# Reading an antibody interface on an MPN domain, one mutation at a time

A tryptophan sits on a strand at the heart of this binding site, on the MPN domain-containing protein from Ereboglobus luteus, and the starting antibody reaches the backbone beside it with an arginine. Around that point the target offers acidic loops, a mostly greasy helical face and a flexible-looking C-terminal tail. The binder is an antibody Fv, a heavy and a light variable domain. The structures here are modelled and the rankings are computed; no laboratory measurement of binding supports either.

Target sequence: MRPFCAGAEVEKFWVLCLNRKNRLLKLVELSSGTATQALAGTREIFREALREGAVGIICAHNHPSGDPMPSAQDIQTTRRIREGAKVVGIDLIDHVIVGEAANDPAGAGWYSFKMAGLL

Starting design: VH: QVQLVQSGAEVKKPGSSVKVSCKASGGSFRRHTISWVRQAPGQGLEWMGGILAYGNLANYAQKFQGRVTITADESTSTAYMELSSLRSEDTAVYYCARLERLKGEGSNRHGVALGIWGQGTTVTVSS VL: QSALTQPASVSASPGQSITISCTGTSSDVGGGNPVSWYQQHPGKAPKLLIFDDSYLASGVSHRFSGSKSGNTASLTISGLQAEDEADYYCASNGYEGRWVFGTGTKVTVL

This is the structural model for those sequences.
């Protein structure tokens, strides 16, 4: 995901649609181009995943600030995606926020909800 | 120096609830996940769930879903774990632990692990 | 819900090397999920030793090393010393990103 986020000036949101063997069926970009509107609605995410026949998804988006810490909106979006995934029978494998190591107090430059145990 | 300090030991009756606190000092509270892990006498470690204090996002192990509630208070830098409908098999030491995003020595790679642990809180459930 | 499988106990003499296995499934260890290792002395909280399969936590002896292949992670303690006598646990992310610990291994120094 980092190569797709390099040099981005606005928030963009991606969905990796995966088959049962975790192989990529399609990478879908959902953002409209404004930072606060880049977090796409759960409806659009699942429409694209279902269109591709995905059984799992990885969601990702960038923070133009470079700080990968989740915003309040990111947390609410993650809750919605988590619940929607259960209803439609698609696994939410992870949600990853991509930033820059220099602007992350932890120095990592990314945040994974899966690794935090918060999916 | 980051420390997690937990509330004191508790003795409870079956059917009651217990709420254990975990106060963080010496670091940013809101940016870190606090996990709860328990250990029954002579048994192994068991993950119960965790919370990100900012935004109050929690997740729970399937075994405890419906009986455990994990909350956090940013103003006091304190996380809480409440376990309801206690049974004798809930007798255990309950730990809080902070997830750390860690850098490998000599590497640009970062990982995640439970790097900072509280001292543990003994909860005894007896009739 | 399934804990990761570890041998119940391992023993060896000072100076020898031991290896502790941690076996999961394709949904956890074998699914590319990172493994961490913890040491616990009696009456004490666990202490992080290894994260991301093979990296040492700060201040941990280089006598400890970690590896992973397929569904199995391994912790190796070389140059075994008396203070290594403790319980050892692996952990990873399991189903729906939830954390899961191994069953634990008691190490005895003879």
């Amino acid at each position: 995901m980092r190569p797709f986020c390099a040099g981005a000036e606005v928030e963009k949101f991606w969905v990796l649609c995966l088959n049962r063997k975790n192989r990529l069926l399609k990478l879908v970009e959902l953002s409209s181009g404004t930072a606060t509107q880049a977090l796409a609605g759960t409806r659009e995410i699942f429409r694209e995943a279902l269109r591709e026949g995905a059984v799992g998804i990885i969601c990702a988006h960038n923070h133009p600030s470079g700080d990968p810490m989740p915003s309040a909106q990111d947390i609410q979006t993650t809750r919605r995606i988590r619940e929607g995934a259960k209803v439609v029978g698609i696994d939410l494998i992870d949600h990853v926020i991509v930033g820059e190591a220099a602007n992350d107090p932890a120095g990592a430059g990314w945040y994974s909800f899966k690794m935090a145990g918060l999916l | 120096q980051v420390q997690l300090v937990q509330s004191g030991a508790e003795v409870k009756k079956p059917g009651s609830s217990v709420k254990v606190s975990c106060k963080a000092s010496g670091g940013s509270f809101r940016r870190h996940t606090i996990s709860w892990v328990r250990q029954a006498p002579g048994q192994g470690l068991e993950w119960m769930g965790g919370i990100l204090a900012y935004g109050n996002l929690a997740n729970y192990a399937q075994k405890f879903q419906g009986r455990v509630t994990i909350t956090a208070d940013e103003s006091t830098s304190t996380a809480y774990m409440e376990l309801s409908s206690l049974r004798s098999e809930d007798t255990a030491v309950y730990y809080c632990a902070r997830l750390e995003r860690l850098k490998g020595e000599g590497s640009n790679r970062h990982g995640v692990a439970l790097g900072i642990w509280g001292q543990g809180t003994t909860v005894t459930v007896s009739s | 819900q399934s804990a990761l499988t570890q041998p119940a106990s391992v023993s060896a003499s000072p100076g020898q090397s031991i290896t502790i296995s941690c076996t999961g499934t394709s949904s956890d260890v074998g699914g590319g999920n990172p493994v961490s290792w913890y040491q616990q002395h009696p009456g004490k909280a666990p202490k992080l030793l290894i994260f991301d399969d093979s990296y040492l936590a700060s201040g941990v002896s280089h006598r400890f090393s970690g590896s992973k292949s397929g569904n199995t992670a391994s912790l190796t303690i070389s140059g075994l010393q008396a203070e290594d006598e403790a319980d050892y646990y692996c952990a990873s992310n399991g189903y729906e990103g939830r954390w899961v610990f191994g069953t634990g291994t008691k190490v005895t120094v003879l």

Binder residues carry the prefix H: or L: for heavy or light chain, and target residues carry none. Numbering runs sequentially along each chain, not by an antibody scheme. Each variant is compared with the running best, which at first is the starting design.

1. The first variant puts threonine in place of H:Ala58, in CDR-H2. The alanine only grazes Arg82. The mutation is predicted to leave binding about where it was, so the running best stays unchanged. In the model, the binder's backbone at position 58 now hydrogen-bonds to Arg82. Because that bond comes from the backbone and not from the new side chain, it says little about threonine itself.

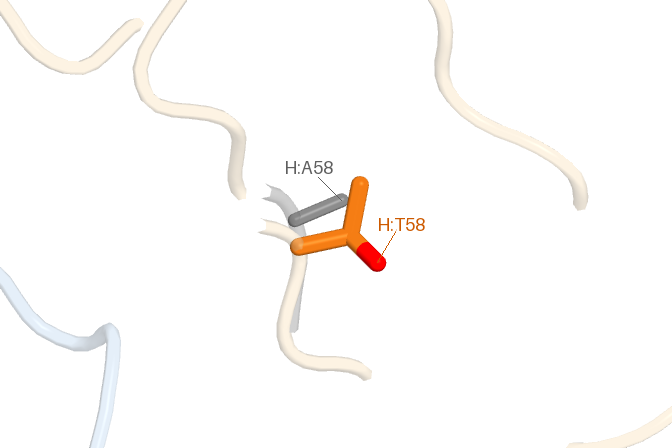
Threonine in place of H:Ala58, with the old side chain gray and the new one orange; target residues are blue in these close-ups, though none lies close enough to be drawn here. Throughout, dashed lines are the polar contacts of just the one model drawn; a bond that most other predictions lack is treated as absent in the text.

2. Next comes isoleucine in place of H:Arg31, in CDR-H1. The arginine forms salt bridges with Asp67 and Asp104 and lies against Met69 and Pro105. The calculation strongly disfavors the change, and the running best stands. The model finds no reliable placement for the variant, so there are no new contacts to read. A likely reason is that isoleucine, having no charge, cannot answer the two aspartates.

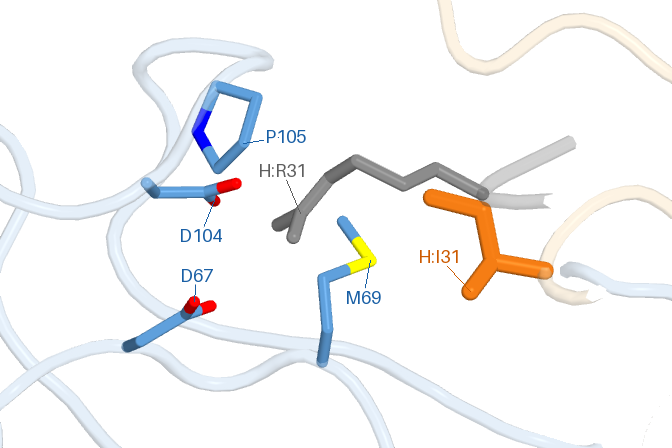
Isoleucine in place of H:Arg31, near Asp67, Met69, Asp104 and Pro105.

3. Another variant has arginine in place of H:Tyr54, in CDR-H2. The tyrosine rests against Met69, Ser71, Ala72 and Ile75. Predicted binding is essentially level with the running best, which is kept. The arginine side chain hydrogen-bonds to the backbone of Pro70 and still touches Ser71 and Ile75, while the contacts with Met69 and Ala72 go. The new polar contact perhaps makes up for the lost packing.

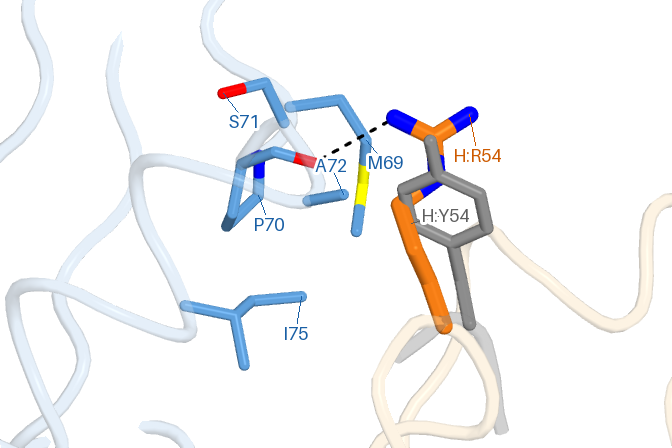
Arginine in place of H:Tyr54, near Met69, Pro70, Ser71, Ala72 and Ile75.

4. Position 31 of the heavy chain returns with glutamine in place of H:Arg31. The residue replaced is the same one, with its salt bridges to Asp67 and Asp104 and its packing on Met69 and Pro105. The variant scores far below the running best, which stays as it is, and its pose cannot be trusted. Glutamine is polar but uncharged, so together with the isoleucine result this suggests that the positive charge itself matters here.

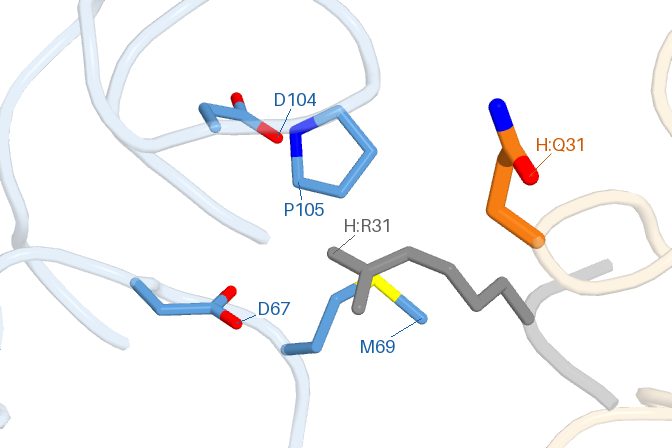
Glutamine in place of H:Arg31, near Asp67, Met69, Asp104 and Pro105.

5. Here serine stands in place of H:Asn56, in CDR-H2. The asparagine's contact is a hydrogen bond from its backbone to Arg79. The mutation is expected to make no real difference to affinity, and the running best remains. In the model the hydrogen bond gives way to a slight touch on Arg79. Since the original contact did not use the asparagine side chain, trading it for another small polar one may cost little.

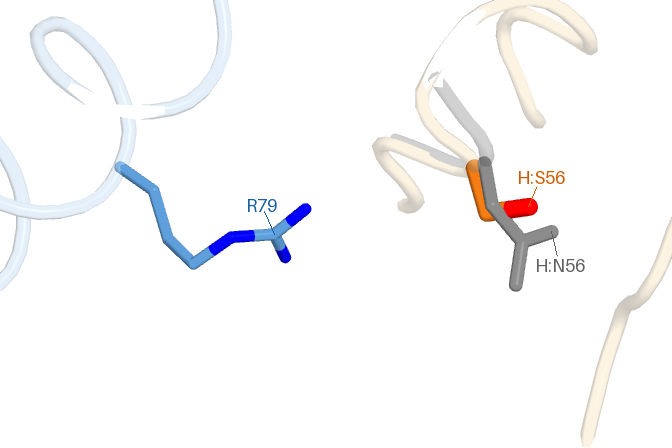
Serine in place of H:Asn56, near Arg79.

6. In the light chain, aspartate takes the place of L:Gly97, in CDR-L3. The glycine makes only light contact with Lys114 and Gly117. The change is predicted to destabilize the complex severely, so it is dropped. No dependable pose emerges, even though Lys114 carries a charge opposite to aspartate's. The likeliest cause is that a charged side chain has been added where glycine had none.

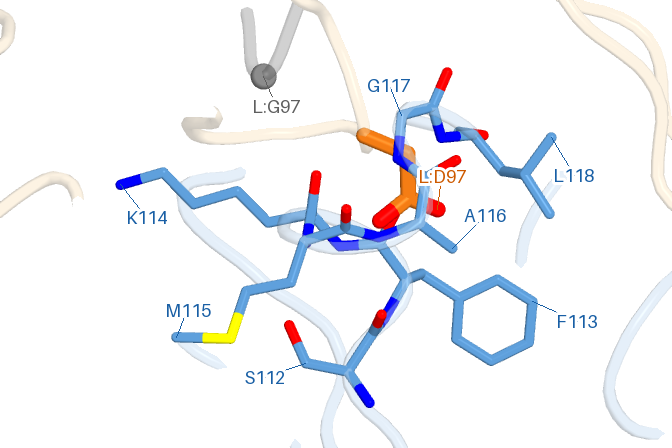
Aspartate in place of L:Gly97, laid onto the earlier design's pose, near Lys114, Met115, Gly117 and neighboring residues.

7. This variant has histidine in place of H:Arg101, in CDR-H3. The arginine forms a salt bridge with Asp104, packs on Ala106 and uses its side chain to hydrogen-bond to the backbone of Trp110. Predicted binding is much weaker, and the running best holds. The modelled placement is too uncertain to interpret. Histidine is shorter and often uncharged, so it probably cannot stand in for arginine opposite Asp104.

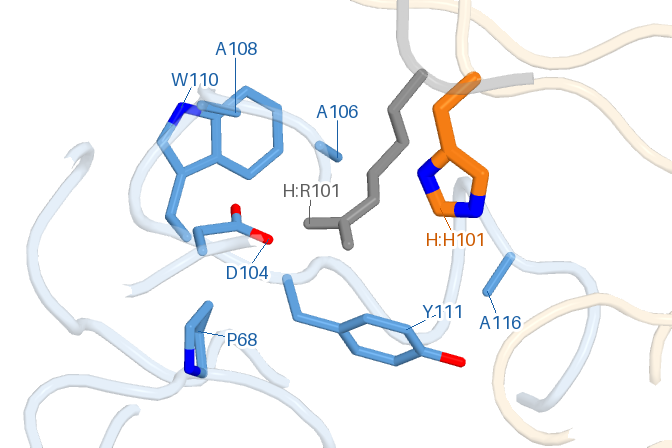
Histidine in place of H:Arg101, near Asp104, Ala106, Trp110 and neighboring residues.

8. Now asparagine is placed in place of H:Leu99, in CDR-H3. The leucine packs on Ala116. The calculation puts the variant level with the running best, which is retained. The asparagine side chain hydrogen-bonds to the backbone of Ala116; elsewhere, L:Tyr95 gains a hydrogen bond to Asp91 and L:Trp99 loses the one to the backbone of Met115. A polar contact seems to replace a greasy one at little net cost.

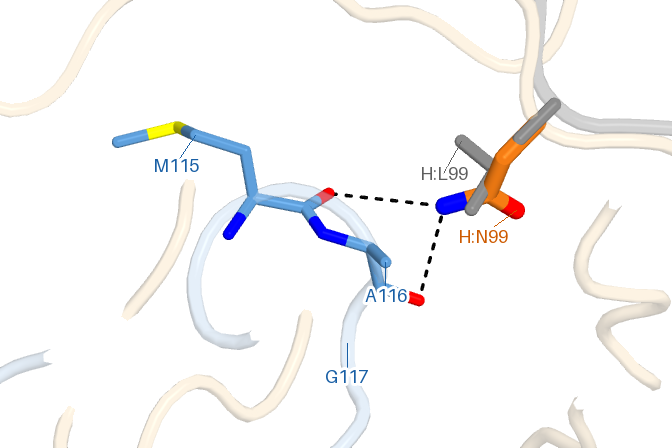
Asparagine in place of H:Leu99, near Met115, Ala116 and Gly117.

9. Tyrosine in place of H:Asn59, in CDR-H2, is the next mutation. The asparagine side chain hydrogen-bonds to the backbone of Gly117 and Leu119 and packs on Leu118. The variant ranks far below the running best, which does not change, and the model is not sure where it would sit. Tyrosine is much larger than asparagine, and a plausible reading is that it does not fit against the target's tail.

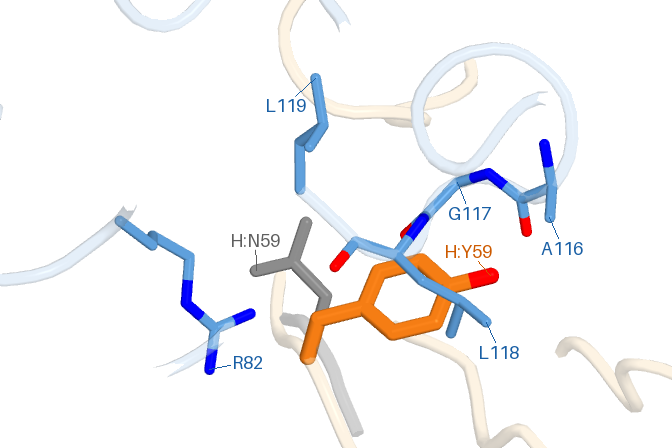
Tyrosine in place of H:Asn59, laid onto the earlier design's pose, near Gly117, Leu118, Leu119 and neighboring residues.

10. Tyrosine is also tried in place of H:Asn56. As before, the asparagine offers Arg79 a hydrogen bond from its backbone. This time the mutation is expected to reduce affinity, though less drastically than the severe losses above, and it is not kept. Its pose is unreliable. Serine was tolerated at this position, so the bulk of the aromatic ring is the likelier problem.

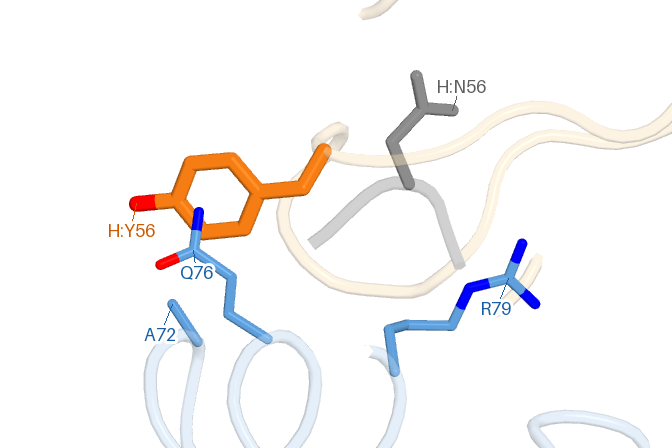
Tyrosine in place of H:Asn56, near Ala72, Gln76 and Arg79.

11. A further variant has tyrosine in place of H:Ile51, at the edge of CDR-H2. The isoleucine has just a marginal contact with Leu118. The calculation disfavors the change by a wide margin, leaving the running best in place, and gives no firm pose. So small a contact cannot explain so large a loss. The added size of tyrosine may disturb the surrounding loop, but the model does not show this.

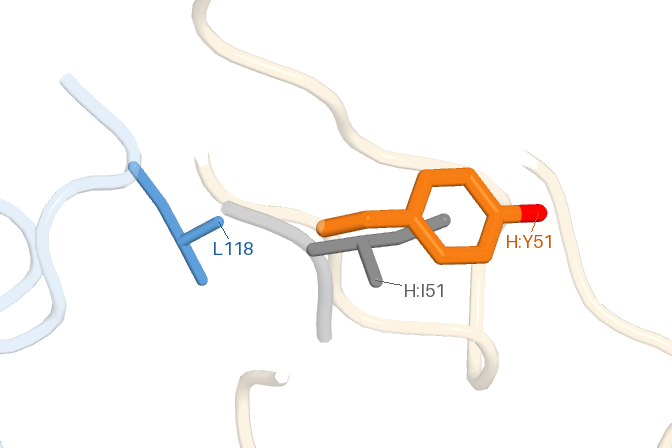
Tyrosine in place of H:Ile51, near Leu118.

12. In this variant arginine stands in place of H:Leu57, in CDR-H2. The leucine packs on Ile75, Arg79, Phe113 and Leu118. The complex is predicted to be greatly destabilized, so the mutation goes no further, and no settled binding mode is found. Arginine probably suits this spot poorly because it brings a positive charge to a largely greasy patch that already contains Arg79.

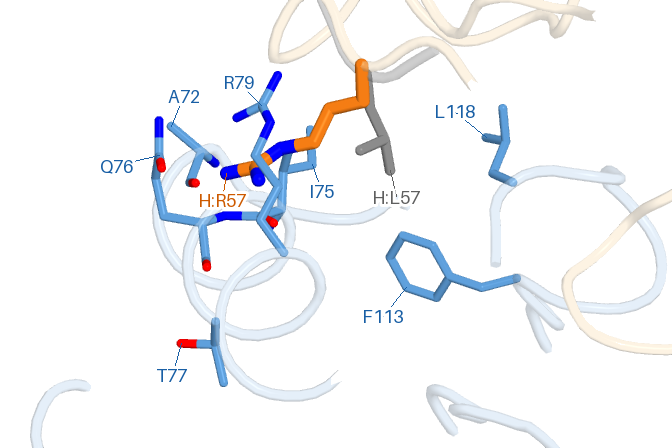
Arginine in place of H:Leu57, laid onto the earlier design's pose, near Ile75, Arg79, Phe113, Leu118 and neighboring residues.

13. Attention returns to CDR-L3, with leucine in place of L:Asn93. The asparagine side chain hydrogen-bonds to the backbone of Lys114. Predicted binding is stronger, and this variant becomes the running best. The leucine packs on Lys114 and Met115. H:Thr33 gains a hydrogen bond to the backbone of Ala116, while H:Arg31 loses its salt bridge with Asp104 and L:Trp99 its bond to the backbone of Met115. Greasy contact with Met115 may outweigh those losses.

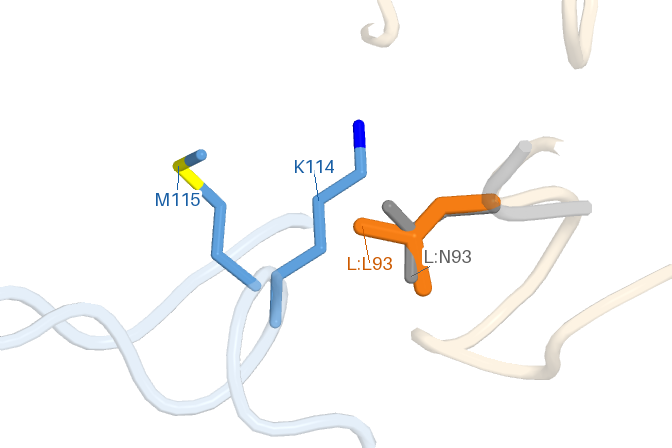
Leucine in place of L:Asn93, near Lys114 and Met115.

14. With L:Leu93 carried forward, glycine goes in place of H:Asn56. The asparagine still hydrogen-bonds to Arg79 through its backbone. The variant scores above the running best and replaces it. Glycine merely brushes Arg79. H:Leu52 now packs on Ile75 instead of Met69, H:Leu57 leaves Ile75, and L:Asn33 loses its hydrogen bond to Lys114. On paper the contacts do not improve, so they do not explain the gain; at most, the result fits a preference for small residues here.

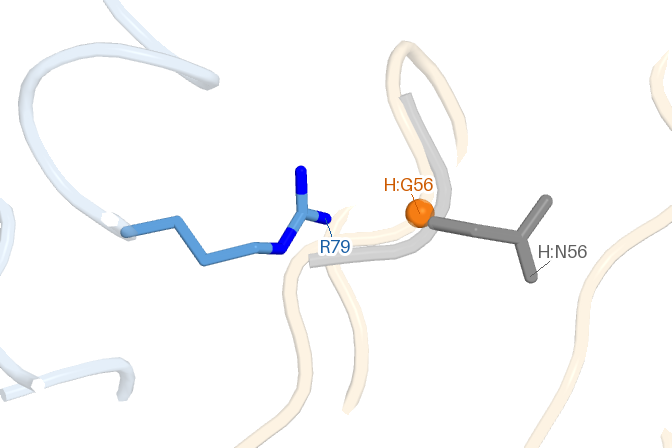
Glycine in place of H:Asn56, near Arg79.

15. The running best now holds L:Leu93 and H:Gly56, and this variant adds proline in place of H:Gly55. The glycine's backbone hydrogen-bonds to Arg79. The mutation is predicted to weaken binding sharply and is set aside, with no trustworthy pose to examine. Proline's ring restricts the backbone, which probably prevents the loop from keeping the shape that glycine allows.

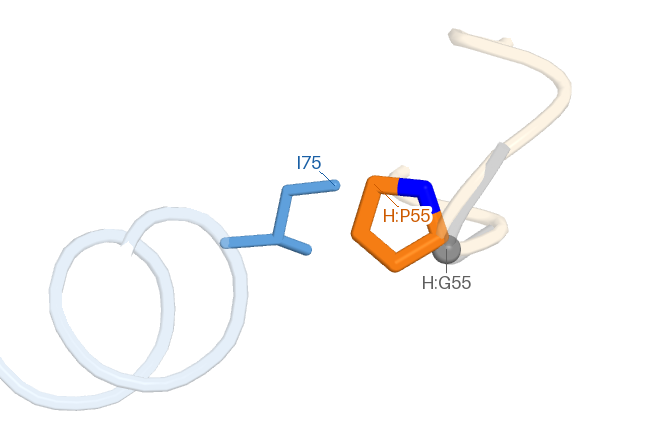
Proline in place of H:Gly55, laid onto the earlier design's pose, near Ile75.

16. Threonine in place of H:Ala58 is tried again, now alongside L:Leu93 and H:Gly56. In this background the alanine's backbone already hydrogen-bonds to Arg82. The mutation is predicted to stabilize the complex, and the variant becomes the running best. Threonine keeps the same backbone bond, and no other contact changes, so the contacts offer no reason for the gain. The same mutation made no difference in the starting design, which suggests its value depends on its surroundings.

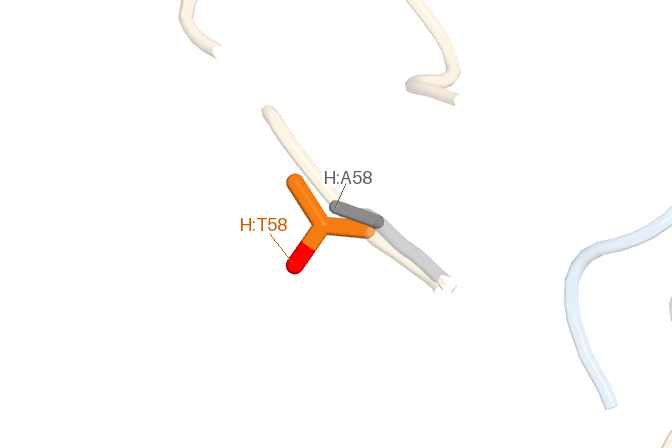
Threonine in place of H:Ala58 in the later background, with no target residue close enough to be drawn.

17. Arginine in place of H:Leu57 is also revisited, with L:Leu93, H:Gly56 and H:Thr58 present. Here the leucine packs on Arg79, Phe113 and Leu118. Predicted binding again falls steeply, the pose is again unresolved, and the running best is kept. A positive charge beside Arg79 and among greasy side chains remains the likeliest objection, and the new background does not lift it.

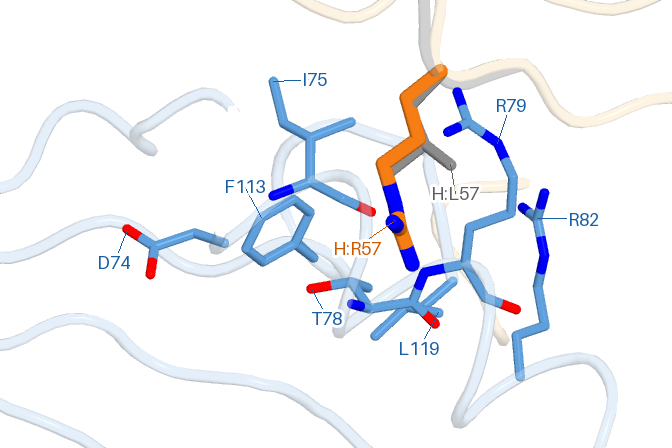
Arginine in place of H:Leu57 in the later background, laid onto the earlier design's pose, near Ile75, Arg79, Phe113 and neighboring residues.

The overall best is therefore the variant from paragraph 16, with L:Leu93, H:Gly56 and H:Thr58. It ranks far above the starting design, and its modelled interface is confident.

Final design: VH: QVQLVQSGAEVKKPGSSVKVSCKASGGSFRRHTISWVRQAPGQGLEWMGGILAYGGLTNYAQKFQGRVTITADESTSTAYMELSSLRSEDTAVYYCARLERLKGEGSNRHGVALGIWGQGTTVTVSS VL: QSALTQPASVSASPGQSITISCTGTSSDVGGGNPVSWYQQHPGKAPKLLIFDDSYLASGVSHRFSGSKSGNTASLTISGLQAEDEADYYCASLGYEGRWVFGTGTKVTVL

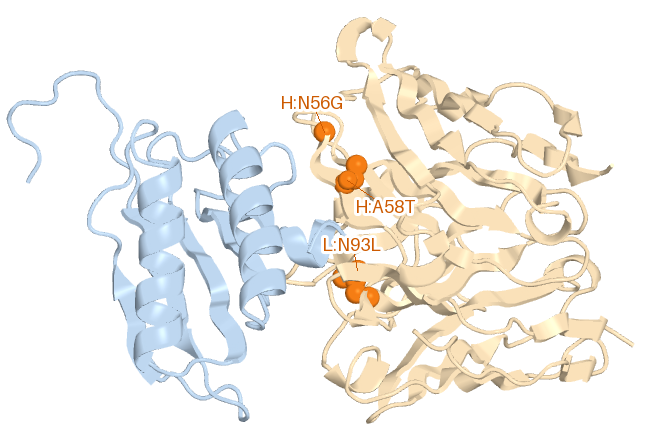
The whole final complex, with the target pale blue, the binder pale orange and the side chains that differ from the start shown as orange spheres.

What does this target want from a binder? The predictions favor positive charge facing its acidic loops. H:Arg31 pairs with Asp67 and H:Arg101 with Asp104, and no substitute tried at either position is tolerated. They also favor a greasy side chain at H:57, against Phe113 and Leu118, where arginine fails in both backgrounds. At L:93, leucine against Met115 is preferred to asparagine.

Other positions call for something small. H:Asn59 serves the backbone of Gly117, and tyrosine there is strongly disfavored. At H:56 glycine does best, serine is neutral and tyrosine is worse, though glycine was tested only after L:Leu93 was in place. H:Gly55 should not become proline, nor L:Gly97 aspartate, and H:Ile51 does not accept tyrosine. H:54 and H:99 are more forgiving: one polar replacement at each leaves the prediction unchanged. Threonine at H:58 helps only in the later background, so it is best treated as a refinement to retest whenever its neighbors change.